Designing a minibinder for a Coemansia SWIM-type domain-containing protein

An exposed phenylalanine juts from a helix near the end of the target chain, on a largely nonpolar surface that also carries an arginine. The target is a SWIM-type domain-containing protein from an unclassified Coemansia, possibly a single domain of it, and the binder is a 77-residue minibinder. Every complex described here is a model, and every binding outcome is predicted rather than measured.

Target sequence: MEHVHQHLNEIVRDLYRQNAQTQTPAEQEQVAPGMADLYALLGRAHTEAAMQLVDHGVTCLASSGRLLFRVASSSTPDSDTSYCLLPGRFCSTCARQPGAGVGGAPCIHITAVLVAAAQSKCLVEEVPAEELASALFTIT

Starting binder: LNTIEMDIEGHDFLVVYQDDGYGNAEVKVIVFDILLPPGIGNVIRFYVKASDDPAELRRRARREARRRILEFLAELQ

This is the structural model for those sequences.
Amino acid sequence: MEHVHQHLNEIVRDLYRQNAQTQTPAEQEQVAPGMADLYALLGRAHTEAAMQLVDHGVTCLASSGRLLFRVASSSTPDSDTSYCLLPGRFCSTCARQPGAGVGGAPCIHITAVLVAAAQSKCLVEEVPAEELASALFTIT
Amino acid sequence: LNTIEMDIEGHDFLVVYQDDGYGNAEVKVIVFDILLPPGIGNVIRFYVKASDDPAELRRRARREARRRILEFLAELQ
């Protein structure tokens, strides 16, 4: 259990590092080596589902340095939205399911947020502090 | 909806609280900058007695939140 958590932390750190080292358009087209490690750790189905969420767009709602990630559902963006917090790895949708947090593996929404954040793919929206606070109170 | 920003042992906590209309106030403390082990949630939830005086309610929320945060941090080692 802790091995999955520790390996994930290392992979995410590597993705951040690899993204920071990407300086040219040619380098930006390369698949980051950490993504192969993510496939190996979490499996193809999980990682592909997370990458579909990344491709749909991960929004980062920001206020005074506090971040709340908004992830649209892959199937129904209008009706199913998941909200995630980092680094605590909370997901509003998956936290309510039985067995949440067991095993240390993230849900696909958290995986999507981790990848999008590490690779600077989040759409940042500055929101009023009261809007962020209201959302946080509701989802938690 | 009311908020308190707290920095405890170098960590950022946001306290959000609201009168529940039944004599209490629901308080949620949200943890933003700590990586949590499996099975530990990043929200600390509790209730405090409501007060018609907003300053008193804020003091109750802050006092209990601080106590709960210190307990939470102690559990993380």

At the start, binder residues L1, V16, Q18, E26 and K28 gather around that phenylalanine, F137. The target's arginine, R66, forms salt bridges with binder E5 and D12 and lies against binder L14 and F32. Each trial alters the current lead, which is the best design so far.

What happens with Q18F + I34T, where binder Q18 rests on target F137 and binder I34 only grazes target P87 and G88? Predicted affinity falls sharply, and the starting design stays. The variant has no reliable modeled pose, so contacts cannot explain the loss, and neither swap can be singled out.

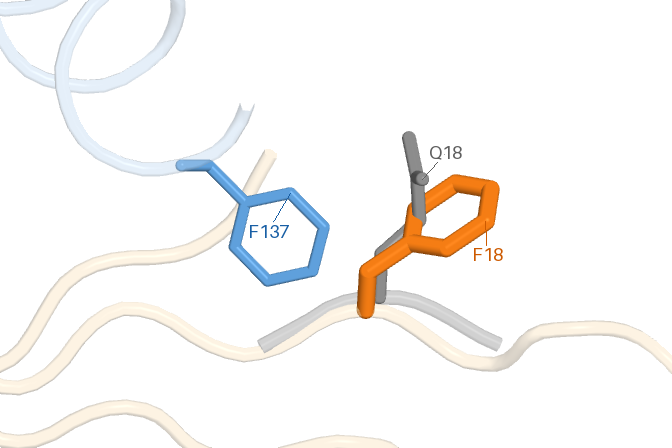
Q18F beside target F137, with the old side chain in gray, the new one in orange and the target in blue. Only one of the repeated predictions is pictured each time, with dashes for its possible hydrogen bonds; the text goes by what most predictions agree on, which may be fewer bonds.

How does L14A + K28E fare, given that binder L14 leans on target R66, while binder K28 touches target F137 and T140 and hydrogen-bonds to the F137 backbone? The pair is computed to be highly unfavorable, with no convincing placement on the target. Alanine offers less packing surface, and glutamate cannot donate lysine's hydrogen bond, so either could be responsible.

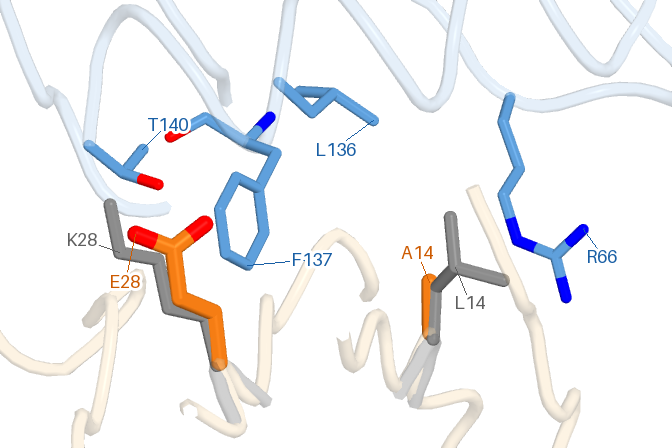
L14A + K28E laid onto the earlier design's pose, with target R66, L136, F137 and T140.

What comes of L1W + L14W, which replaces the binder leucine against target A133, S134 and F137 and the one against target R66? These swaps are predicted to weaken binding greatly, and the pose becomes uncertain. Tryptophan may be too bulky at one or both positions.

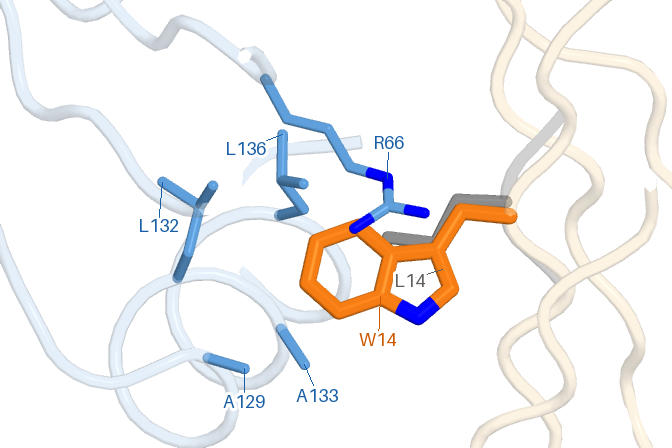
L14W with target R66, A129, L132, A133 and L136.

What does I30F do at a binder strand position where isoleucine touches target L136? Predicted affinity rises sharply, and this variant becomes the current lead. Binder F30 keeps the L136 contact and also reaches target L85 and T140, which suggests that a broad ring fills this space better than a shorter, branched side chain.

The surroundings shift too. Binder K28 gains a hydrogen bond to target T140, and the backbone of binder L36 gains one to target H5. Binder F32, L35 and P38 lose their packing against target L136, P87 and G104, respectively.

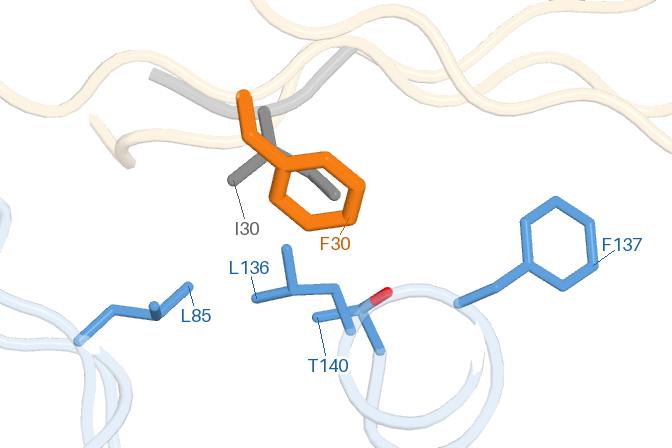
I30F with target L85, L136, F137 and T140.

With F30 in place, what follows from Y17K + N42E, where binder Y17 brushes target F137 and binder N42 sits against target L85 and G88? The result is computed to be strongly unfavorable and yields no trustworthy pose. A charge beside the target's nonpolar L85 may be costly, but losing the tyrosine could also unsettle the binder's own sheet.

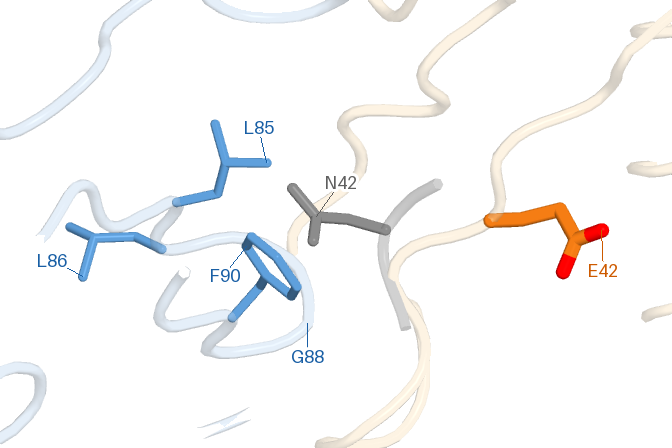
N42E with target L85, L86, G88 and F90.

How does the design respond to F30L, which puts leucine where the ring meets target L85, L136 and T140? Predicted affinity falls steeply, and the binder can no longer be placed with confidence. Both leucine and the original isoleucine trail phenylalanine, so being hydrophobic seems insufficient here. The ring's size or flat shape probably matters.

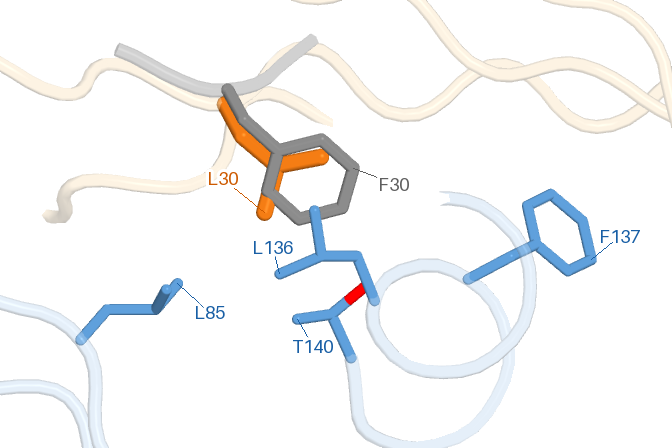
F30L with target L85, L136, F137 and T140.

What is the effect of T3H, at a binder threonine that scarcely reaches target A133? Predicted affinity holds about level, and the swap is not kept. Histidine lies against target A129, E130 and A133, but binder L1 loses its packing on A133, and binder L36 loses its backbone hydrogen bond to target H5. The gains and losses may cancel.

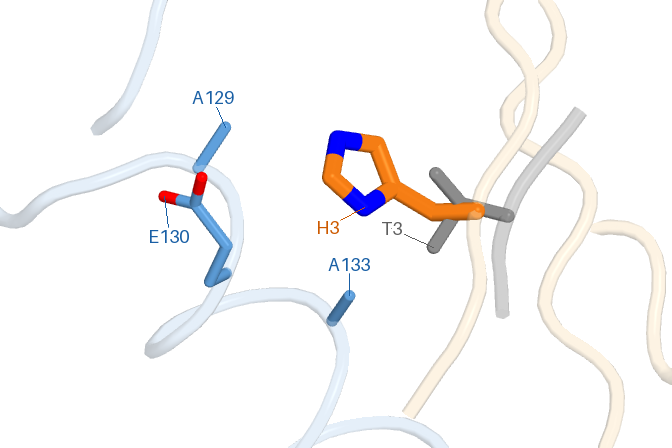
T3H with target A129, E130 and A133.

What happens when E5D shortens the binder acid that both packs against target R66 and pairs with its charge? The swap is computed to be roughly neutral, so the current lead keeps E5. Aspartate retains the salt bridge without the packing, which suggests that the extra length adds little. Elsewhere, binder F32 regains target L136, and binder L36 loses its hydrogen bond to target H5.

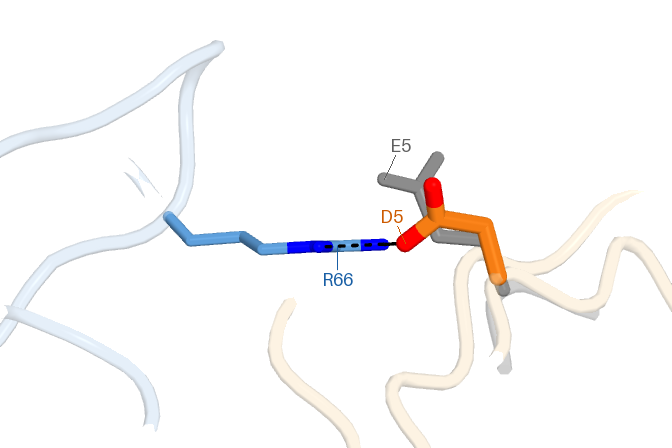
E5D with target R66.

How does F32K play out in the binder loop where phenylalanine rests on target R66? It is predicted to weaken binding severely, leaving no dependable pose. An aromatic ring can lie favorably along an arginine, whereas lysine probably gives up that packing and brings two positive charges together.

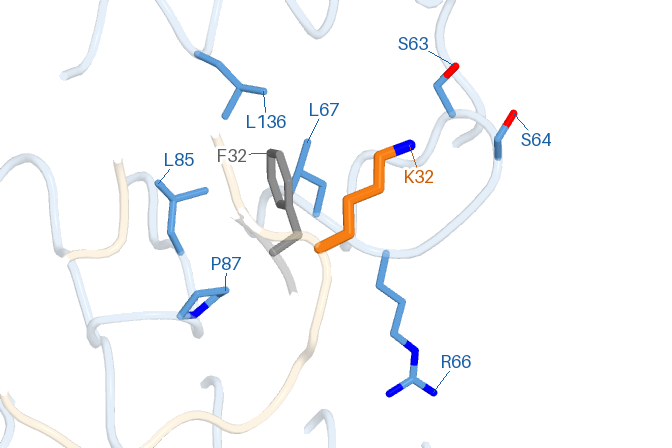
F32K with target S63, S64, R66, L67, L85, P87 and L136.

What about L14E + I34Y, with binder L14 lying against target R66 and binder I34 just skimming target P87? Predicted affinity falls a long way, and the modeled complex is unreliable. An acid near arginine might look attractive, but it removes leucine's nonpolar surface, and the tyrosine could separately crowd the loop. Neither position has been changed alone, so the cause stays open.

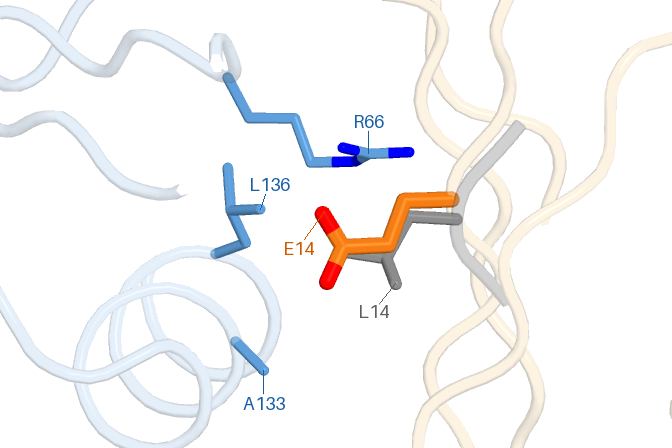
L14E with target R66, A133 and L136.

What results from F32P + R45S, when binder F32 contacts target R66 and binder R45 hydrogen-bonds to the backbone of target T140? Together they are computed to be very unfavorable, with no settled pose. Proline removes the aromatic ring and constrains the loop, while serine is probably too short to make arginine's bond. Either or both may account for the drop.

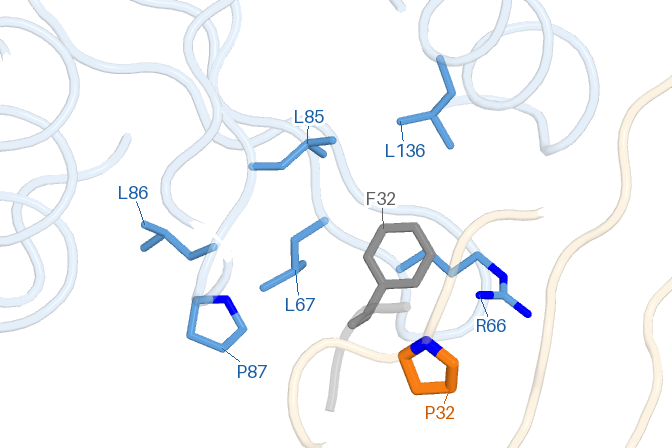
F32P with target R66, L67, L85, L86, P87 and L136.

How does F32D fare, trading the binder ring on target R66 for a negative charge? This is predicted to weaken binding by a wide margin, and no credible pose emerges. Since both lysine and aspartate do poorly here, charge repulsion cannot be the whole explanation. More likely, the position needs a large nonpolar or aromatic side chain.

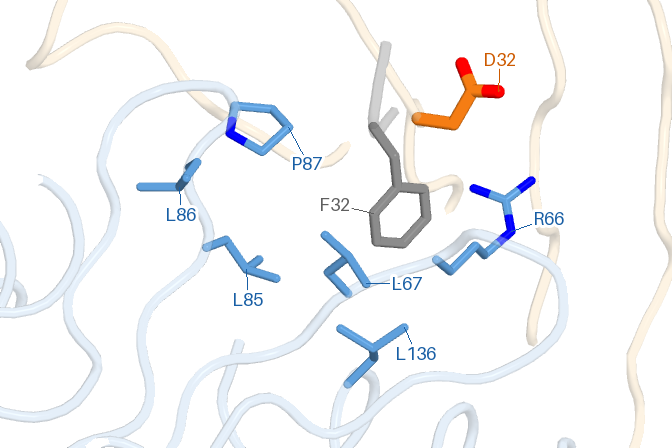
F32D with target R66, L67, L85, L86, P87 and L136.

What does R63N change, at a binder helix position with no steady contact to the target? Predicted affinity hardly moves, and the current lead stands. Asparagine makes no lasting contact either, as expected for a position away from the interface.

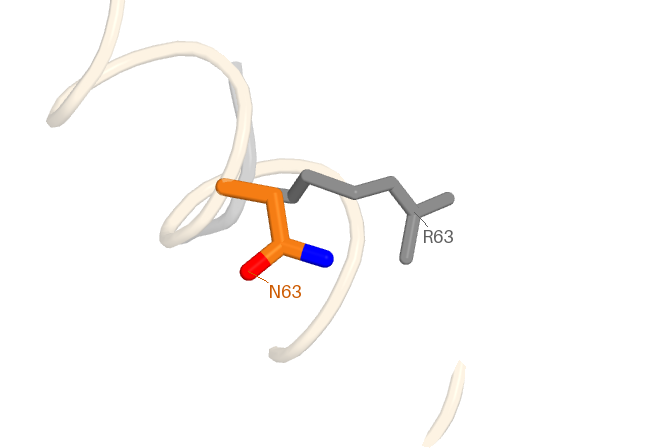
R63N, with no target residue near enough to draw.

What comes of F30Y, which adds a hydroxyl to the binder ring touching target L85, L136 and T140? Predicted binding is about the same, so F30 stays. Tyrosine packs against target L136 and T140 and hydrogen-bonds to T140 and to the backbones of L136 and F137. Meanwhile, the ring leaves target L85, and the hydrogen bonds from binder K28 to target T140 and from binder L36 to target H5 disappear. The ring seems to be what counts, with the new bonds perhaps only offsetting the lost ones.

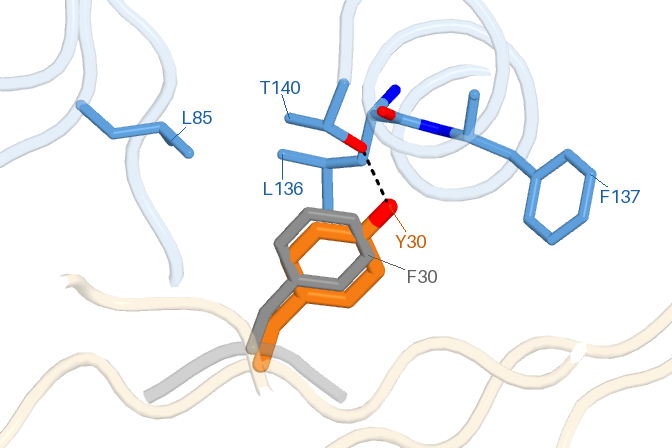
F30Y with target L85, L136, F137 and T140.

How does E5L + F30E turn out, replacing both the binder acid paired with target R66 and the ring against target L85, L136 and T140? Predicted affinity falls heavily, and the binder's placement is unclear. Glutamate is probably a poor fit where aromatic rings have done best, though the removal of a salt bridge may contribute as well.

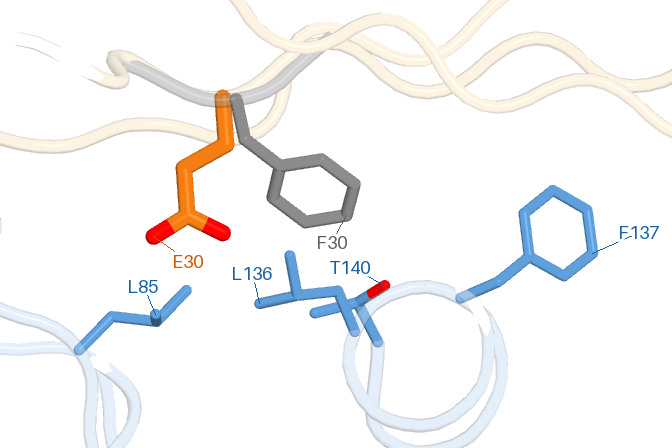
F30E laid onto the earlier design's pose, with target L85, L136, F137 and T140.

What happens with E5D + N42P, where binder E5 packs and pairs with target R66 and binder N42 touches target L85 and G88? The pair is predicted to strengthen binding, and the variant becomes the current lead. Binder D5 keeps the salt bridge, while P42 settles against target L85, P87 and F90. The backbone of binder F13 gains a hydrogen bond to target R66, and binder F32 again meets target L136. Binder F30 loses target L85, and binder L36 loses its bond to target H5.

Because E5D alone leaves predicted affinity level, the gain points to N42P, at least alongside D5. Proline's nonpolar ring plausibly suits this hydrophobic patch better than asparagine does, and it may also stiffen the loop.

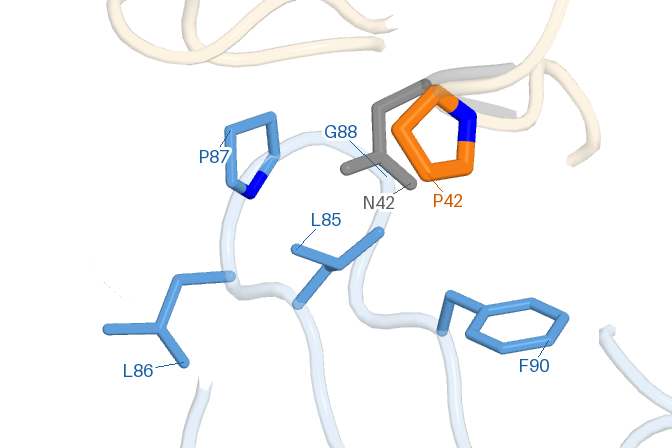
N42P with target L85, L86, P87, G88 and F90.

The best design overall carries E5D + I30F + N42P. It is predicted to bind far more strongly than the start, and its interface is modeled with confidence.

Final binder: LNTIDMDIEGHDFLVVYQDDGYGNAEVKVFVFDILLPPGIGPVIRFYVKASDDPAELRRRARREARRRILEFLAELQ

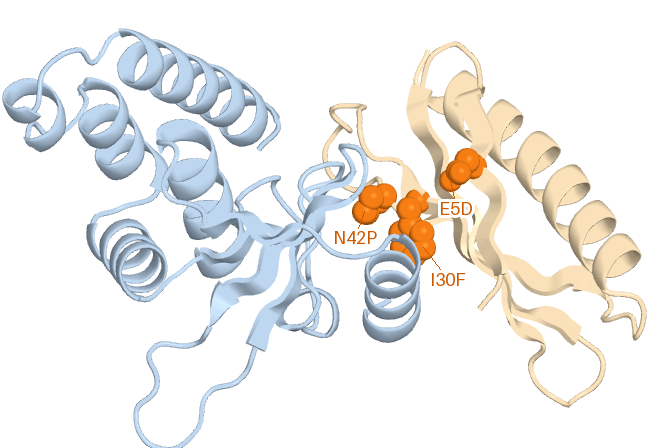
The whole final complex, with the target in pale blue, the binder in pale orange and the side chains that differ from the start as orange spheres.

Against this target, the predictions favor an aromatic ring at binder position 30, either phenylalanine or tyrosine, lying on target L136 and T140. They also favor phenylalanine at binder position 32, against target R66 and L136, and proline at 42, against target L85, P87 and F90. Either acid serves at binder position 5, joining D12 in pairing with target R66.

The best model also keeps binder L14 on target R66, binder L1, V16, Q18, E26 and K28 around target F137, and binder K28 and R45 bonded to the target's backbone. The case for these is less direct, since they are either untested or changed only in pairs. Binder positions 3 and 63 tolerate the swaps tried without a predicted gain. The clearest things to avoid are leucine or isoleucine at binder position 30 and a charge of either sign at 32, even with the target's arginine so close.